# Shaping a nanobody against a bacterial SufE-like protein

The surface this nanobody covers is made mostly of helices and the loops next to them. It belongs to a bacterial SufE-like protein, probably involved in Fe-S center assembly. Nothing here is measured in the laboratory: structures and binding effects alike are computed predictions.

Target sequence: MASWEQLFRHLVQQAKSLPEYPAECRDDDHLVGGCEAKVWLWLDTSDVEAVVIRFDSESRIVRGLLALLQQRLDGCPVAEIAAFDIDAFYRAEGLDNALSPSRSNGLYQVAKTLKLRVVQHRT

Starting nanobody: QVQLVQSGGGLVQAGGSLRLSCAASVRLSSIAIMGWYRQAPGKQRELVADIFKDGNTEYADSGKGRFTISRDNAKNTVYLQMNRLKPEDTAVYYCHADELEYLFRTAWGQGTQVTVSS

In silico complex, binder last:
Amino acid sequence: MASWEQLFRHLVQQAKSLPEYPAECRDDDHLVGGCEAKVWLWLDTSDVEAVVIRFDSESRIVRGLLALLQQRLDGCPVAEIAAFDIDAFYRAEGLDNALSPSRSNGLYQVAKTLKLRVVQHRT
Amino acid sequence: QVQLVQSGGGLVQAGGSLRLSCAASVRLSSIAIMGWYRQAPGKQRELVADIFKDGNTEYADSGKGRFTISRDNAKNTVYLQMNRLKPEDTAVYYCHADELEYLFRTAWGQGTQVTVSS
Repeated sequence: MASWEQLFRHLVQQAKSLPEYPAECRDDDHLVGGCEAKVWLWLDTSDVEAVVIRFDSESRIVRGLLALLQQRLDGCPVAEIAAFDIDAFYRAEGLDNALSPSRSNGLYQVAKTLKLRVVQHRT
Repeated sequence: QVQLVQSGGGLVQAGGSLRLSCAASVRLSSIAIMGWYRQAPGKQRELVADIFKDGNTEYADSGKGRFTISRDNAKNTVYLQMNRLKPEDTAVYYCHADELEYLFRTAWGQGTQVTVSS
């Protein structure tokens, strides 16, 4: 990744590809804890071989990050999501070159919450 | 934590102009993207305009050609110049900023009412 400015512009474009979030689930039960910007997470684990993942956030930059994560994991088996290597993802998307760990804490919280809720079969 | 203080706004007749201001509690060089959203009654908050740290700008179609976003780094302030205002521009306008140091951290201003009478 060339620079954080280029990363942020890329993320704004990626935010446009984020699938629509179920409006009725934009509530406190679906919030991801530990994020300063609000992040909602909805899951459908009825097919354990193809989990449906939906995200929402009030920030376009965050929506861009969530779109990258959703593209990587949507439709994956529960077992694959539970074993997901967030550090490898962070490197593959160039986030480790452009951002400090303090800038990325929310992404780790999202990944942690996702892994926990998918094995719990929580919507 | 970044605090954003808005000023400007108010009541204006259609065809008129307003300039909104948003002052940040930190230097603009520490902000990755800063700009404006608006929310009309019963509608979702929508993008109006953004300016990136590198100076690139982005405009929503609804205000393109009529609205100009700019900044004054010495004053840590971003401006939205709104010309040829229409009643459809009536909304609460919110300044926002995404910080460089905190990826999941977005600051919002308190909101400024803009009312365009026909």

Residues are numbered sequentially along each chain, without an antibody numbering scheme. Each trial modifies the running best, initially the starting nanobody, and is compared with it.

## The three binding loops

What would you expect from changing binder Lys53 to Asp? Expect roughly unchanged binding, so the starting design remains the running best. That design cannot be placed reliably on the target, which leaves no earlier contacts to compare. The new aspartate, in CDR2, lies near target Glu5, where two negative charges would offer no attraction.

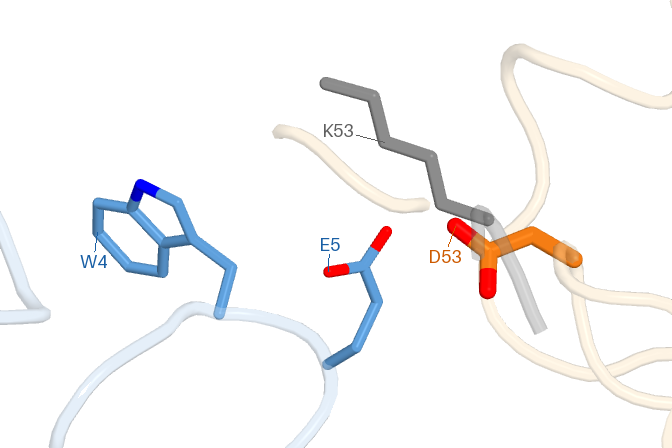
Lys53 to Asp near target Trp4 and Glu5, with the old side chain gray, the new one orange and target residues blue. Only one of the repeated predictions is pictured each time, with dashes for its possible hydrogen bonds; the description keeps to bonds found in a majority of the models.

Is a variant with Ile33 to Phe and Lys53 to Asp predicted to be the better binder? No, it is predicted to be worse and is set aside. Its position on the target is uncertain. Because Asp53 alone makes little difference, the bulky ring added to CDR1 is the likelier cause, by itself or in combination.

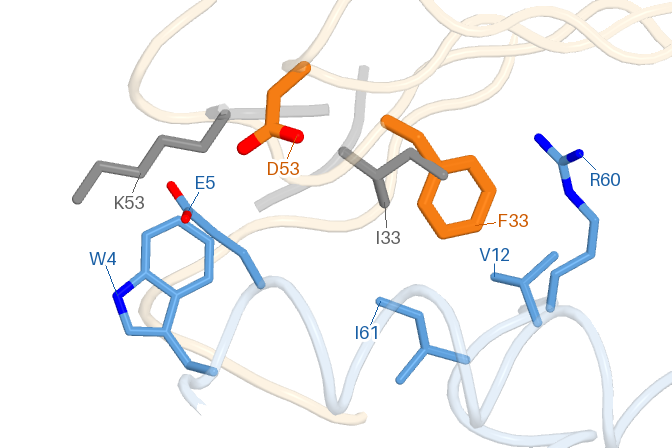
Ile33 to Phe and Lys53 to Asp, with target Trp4, Glu5, Val12, Arg60 and Ile61.

If we change binder Leu100 to Val, do we lose affinity? No, predicted affinity is about the same, and leucine stays. The substitution shortens a hydrophobic side chain in CDR3, but neither version settles into a dependable binding mode.

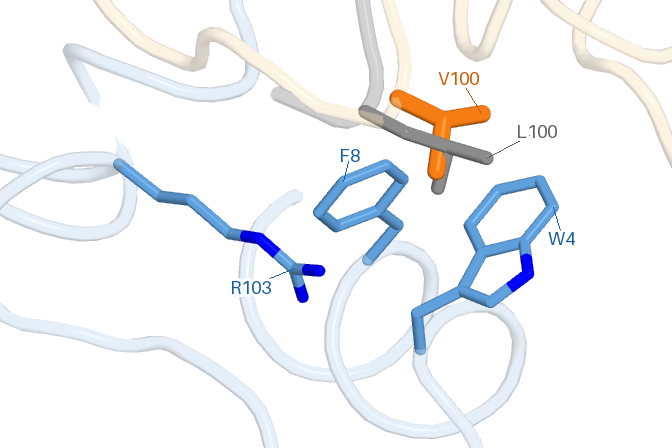
Leu100 to Val, with target Trp4, Phe8 and Arg103.

How would you characterise the effect of binder Glu101 to Arg? It is neutral in the prediction and is not adopted. Reversing this CDR3 charge leaves the nanobody's placement unresolved, so there are no contacts to interpret.

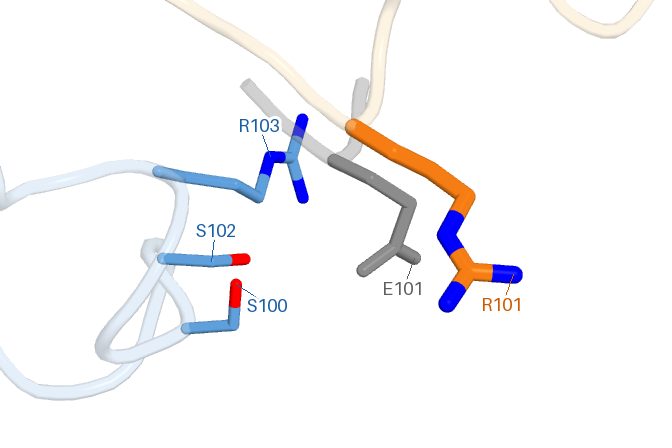
Glu101 to Arg, with target Ser100, Ser102 and Arg103.

What would you expect from binder Thr106 to Phe? Weaker binding is expected, and threonine stays. A large aromatic ring replaces a small polar group in CDR3, but without a trustworthy complex before or after, the cause remains open.

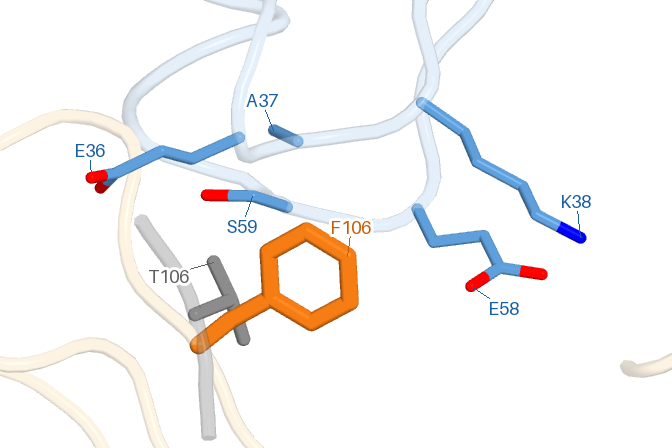
Thr106 to Phe, with target Glu36, Ala37, Lys38, Glu58 and Ser59.

Does Ala32 to Val make a better binder? No, the variant is predicted to be comparable, and the running best stands. This CDR1 side chain grows a little, while the way the nanobody docks is still unclear.

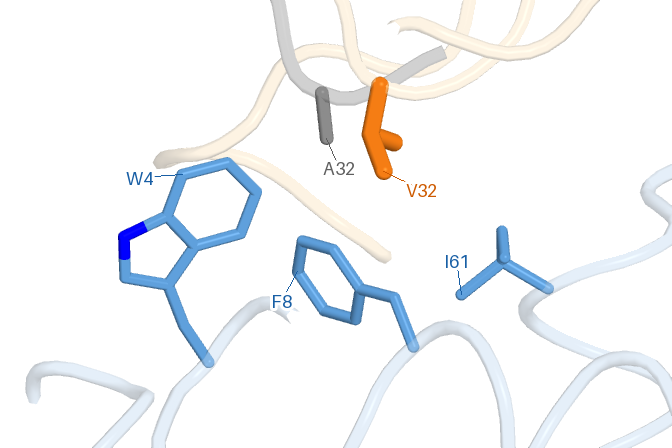
Ala32 to Val, with target Trp4, Phe8 and Ile61.

If we change binder Thr106 to Asn, do we lose affinity? No, predicted affinity rises greatly, and this becomes the running best. The nanobody now takes a well-defined position, with Asn106 resting against target Ser59. Since phenylalanine fares poorly here, a compact amide plausibly suits this polar loop better than either a large ring or branched threonine.

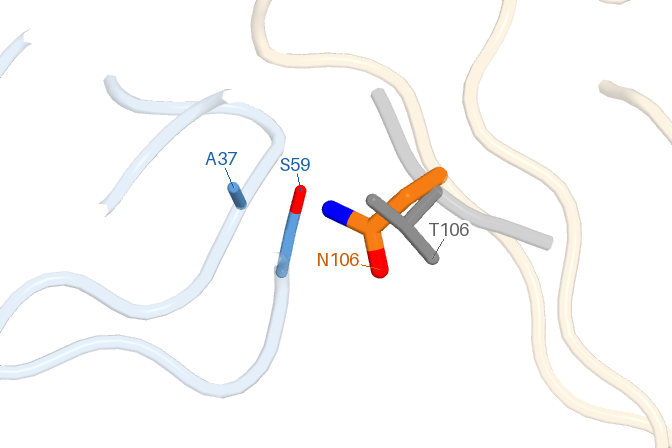
Thr106 to Asn, with target Ala37 and Ser59.

## CDR2 and the target's first helix

What is the effect of binder Lys53 to Ile? It is unfavourable: predicted binding suffers, and lysine stays. Neither side chain holds a consistent contact with the target, so the cause may be indirect. Binder Tyr37 loses its hydrogen bond to target Arg60, and binder Phe52 and Phe104 leave target Arg9 and Ala37, respectively. Gains elsewhere, including a backbone hydrogen bond from binder Glu101 to target Arg103, apparently do not compensate.

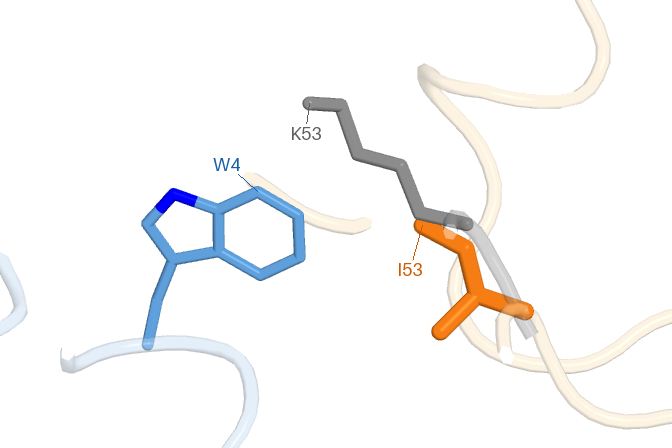
Lys53 to Ile, with target Trp4.

What would you expect from binder Phe52 to Leu? Expect stronger binding; Leu52 joins the running best. Both side chains lie against target Arg9 and Val12, so the smaller one may preserve that fit while letting the nanobody shift. In the binder framework, Tyr37 moves its hydrogen bond from target Arg60 to the backbone of target Glu58, and binder Arg45 forms a salt bridge with that same glutamate.

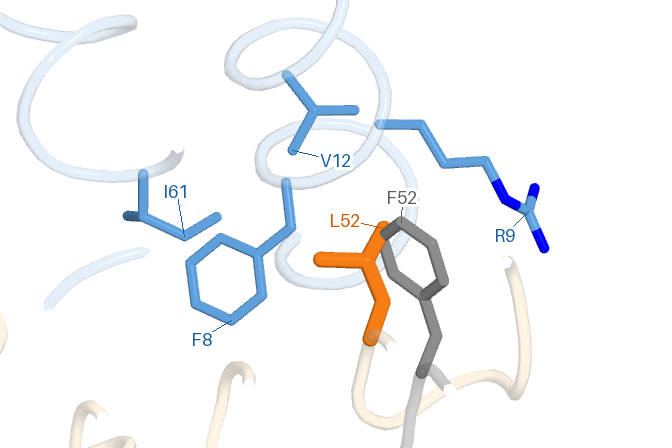
Phe52 to Leu, with target Phe8, Arg9, Val12 and Ile61.

## Around target Ser59, Arg60 and Ile61

Is a variant with Ile33 to Leu and Tyr102 to Asn the better binder? Yes, it is predicted to be better, and both substitutions carry forward. Binder Ile33 touches target Arg60 and Ile61, whereas leucine keeps only Ile61, which binder Leu52 now reaches too. In CDR3, Asn102 gives up the tyrosine's contact with target Ser102. A better hydrophobic fit around target Ile61 is possible, but neither substitution can be credited alone.

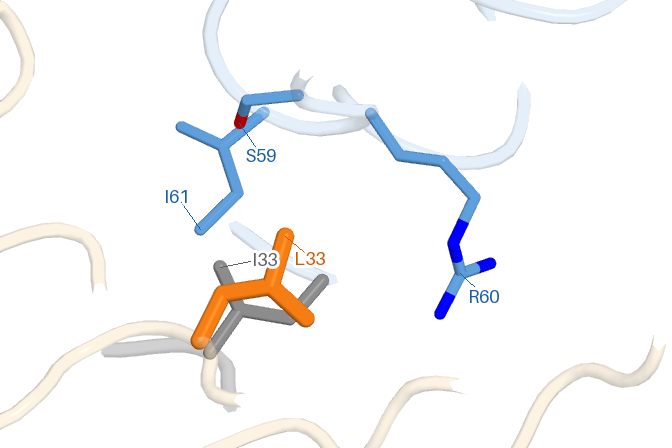
Ile33 to Leu, with target Ser59, Arg60 and Ile61.

If we change binder His96 to Tyr and Asn102 to Tyr, do we lose affinity? Yes, predicted affinity falls, and both are dropped. In CDR3, Tyr96 presses against and hydrogen-bonds to target Ser59, which histidine only grazes, while Tyr102 regains target Ser102. However, binder Leu47, Asp54 and Leu103 lose their packing with target Arg60, Glu5 and Leu99, respectively. The larger rings may win local contacts at the expense of the wider fit.

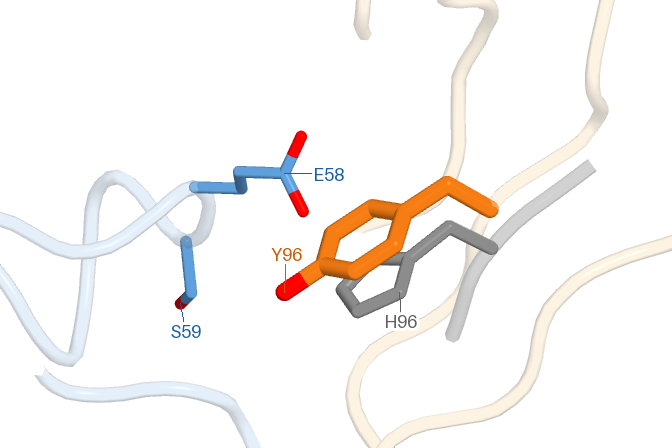
His96 to Tyr, with target Glu58 and Ser59.

How do binder Glu58 to Pro and Arg105 to Tyr together affect binding? The predicted effect is unfavourable, so neither is kept. In CDR2, proline touches target Val12 where glutamate touches target Arg60. In CDR3, tyrosine still lies against target Glu36 but cannot reproduce arginine's salt bridge. The bridge from binder Arg45 to target Glu58 also disappears. Lost charge pairing is a plausible cause, though proline's rigid backbone could also matter.

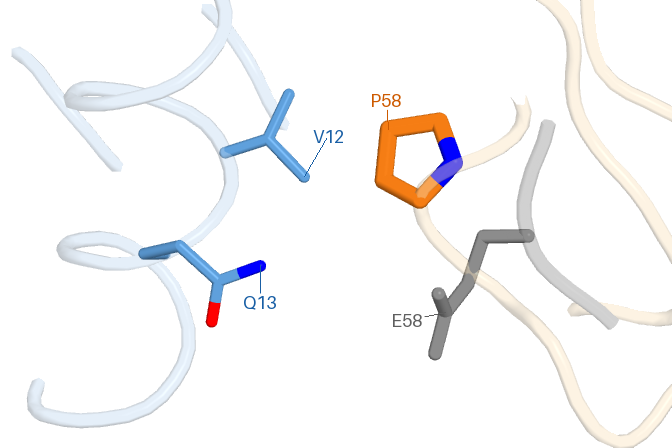
Glu58 to Pro, with the old binder overlaid on the new pose beside target Val12 and Gln13.

What would you expect from binder Asp98 to Thr? Binding is expected to strengthen, and Thr98 enters the running best. Both versions of this CDR3 residue hydrogen-bond to target Ser59, but threonine does so without a charge, which may be easier to bury. Binder Leu100 gains contact with target Arg103, and binder Phe104 with target Cys35. The improvement comes even though binder Tyr37 and Arg45 release target Glu58.

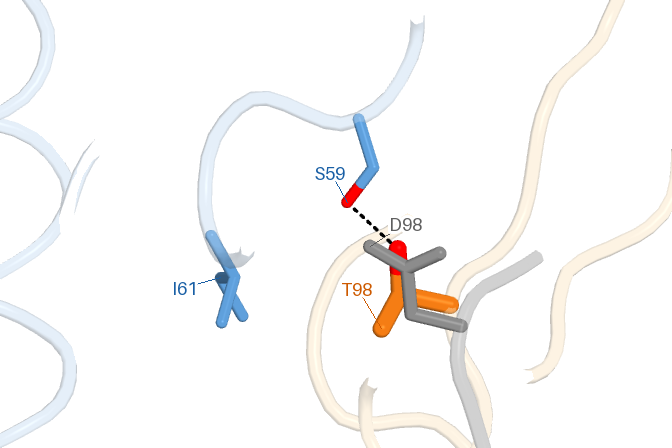
Asp98 to Thr, with target Ser59 and Ile61.

## CDR3 and the surface around target Val62

Do Thr98 to Asp and Phe104 to Met make a better binder? No, the pair is predicted to be worse and is discarded. Binder Phe104 nestles among target Cys35, Val39, Val62, Leu65, Gly106 and Leu107; methionine reaches only Val62, Leu65 and Gly106, and loses a backbone hydrogen bond with target Glu36. Binder Asp98 retains the bond to target Ser59, but it undoes the previous improvement, so methionine's share of the decline is unknown.

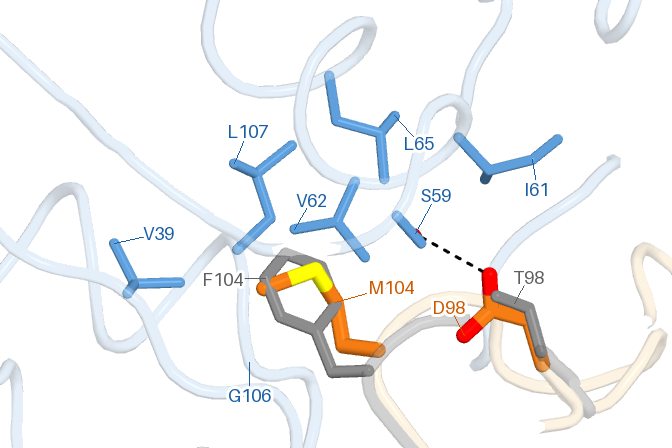
Phe104 to Met and Thr98 to Asp, with target Val39, Ser59, Ile61, Val62, Leu65, Gly106 and Leu107.

If we change binder Phe104 to His, do we lose affinity? Yes, predicted affinity falls sharply, and phenylalanine stays. Histidine keeps a backbone hydrogen bond with target Ala37 but packs only against target Gly106. Binder Leu100 and Glu101 also lose their hold on target Arg103. A smaller, more polar ring seems a poor match for this largely hydrophobic pocket.

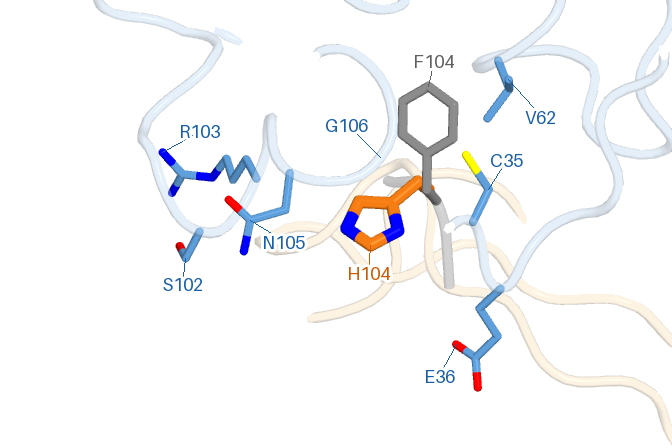
Phe104 to His, with target Cys35, Glu36, Val62, Ser102, Arg103, Asn105 and Gly106.

How would you characterise binder Asn102 to Met? It is strongly unfavourable for predicted binding, so asparagine remains. Asparagine only brushes target Ser102 and Arg103, and methionine finds no lasting partner. Binder Leu100 slips off target Arg103, but these small changes do not explain so large a drop.

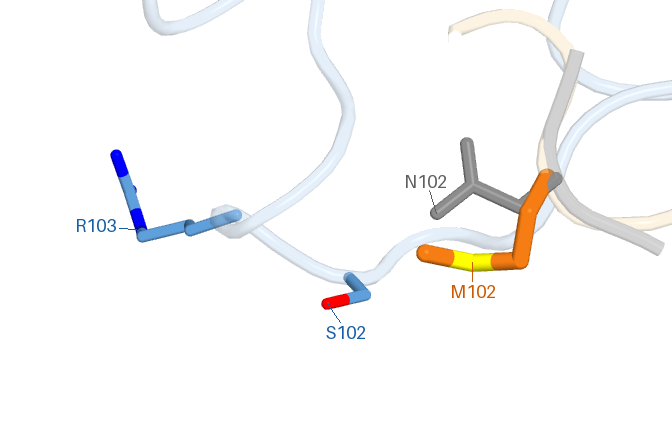
Asn102 to Met, with target Ser102 and Arg103.

## CDR1 and the base of CDR3

What would you expect from binder Leu33 to Ile with Asn106 to Gln? Expect much weaker binding; neither carries forward. Isoleucine touches target Arg60 as well as Ile61. Glutamine stays against target Ala37 but lacks the hydrogen bond that Asn106 by now makes to target Glu58, and binder Trp108 loses its bond to that glutamate too. The longer amide may upset this polar arrangement, although the two substitutions are not tested separately.

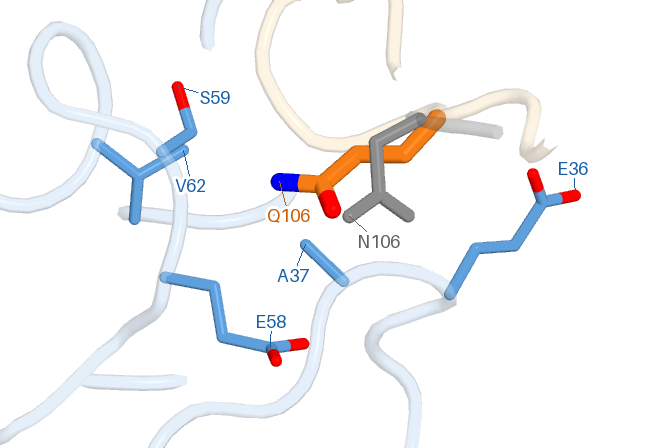
Asn106 to Gln, with target Glu36, Ala37, Glu58, Ser59 and Val62.

On the present running best, does Ala32 to Val give a better binder? No, it is again predicted to be comparable, and alanine stays. Valine keeps the contact with target Phe8 and adds target Ile61, while the salt bridge between binder Glu101 and target Arg103 is lost. The gain and loss may cancel.

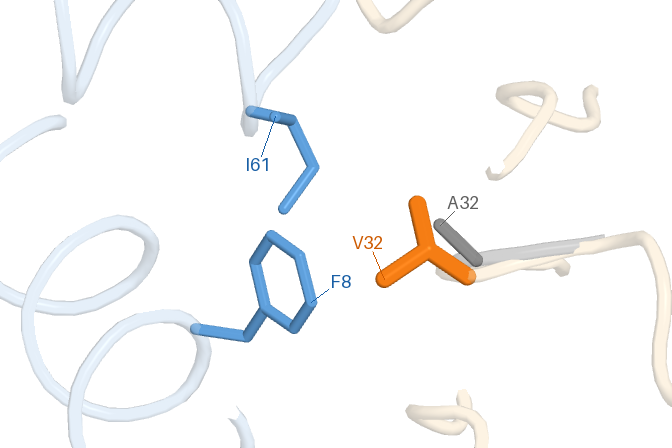
Ala32 to Val, with target Phe8 and Ile61.

## The whole interface

The best design overall carries Ile33 to Leu, Phe52 to Leu, Asp98 to Thr, Tyr102 to Asn and Thr106 to Asn. It is predicted to bind far better than the start, with a confidently modelled interface.

Final nanobody: QVQLVQSGGGLVQAGGSLRLSCAASVRLSSIALMGWYRQAPGKQRELVADILKDGNTEYADSGKGRFTISRDNAKNTVYLQMNRLKPEDTAVYYCHATELENLFRNAWGQGTQVTVSS

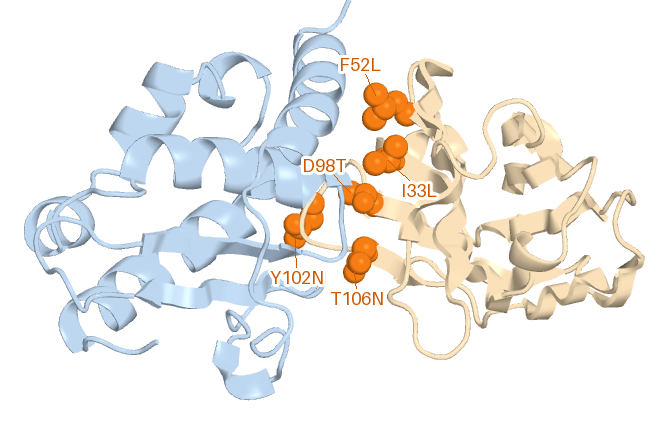
The final complex, with the target pale blue, the binder pale orange and side chains that differ from the start as orange spheres.

The predictions favour a binder anchored through CDR3. At binder position 104, they prefer a large hydrophobic ring in the pocket lined by target Val39, Val62, Leu65 and Leu107. Beside target Glu58 and Ser59, they prefer compact, uncharged hydrogen-bonding groups: asparagine at binder position 106 and threonine at 98.

Around this core, leucine at binder position 52 suits the target's first helix, and binder Leu33 and Asn102 are favoured as a pair. Modelled salt bridges join binder Asp50, Asp54, Glu58, Glu101 and Arg105 to target Arg60, Arg9, Lys16, Arg103 and Glu36, respectively, though their individual worth is not established.

In the binder, the predictions argue against histidine at 104, methionine at 102, isoleucine at 53 and phenylalanine at 106. Paired substitutions also suggest caution about enlarging residues 33 or 96, lengthening the amide at 106, or removing the charges at 58 and 105. Overall, they favour side chains that preserve the surrounding fit over those that merely add local contact.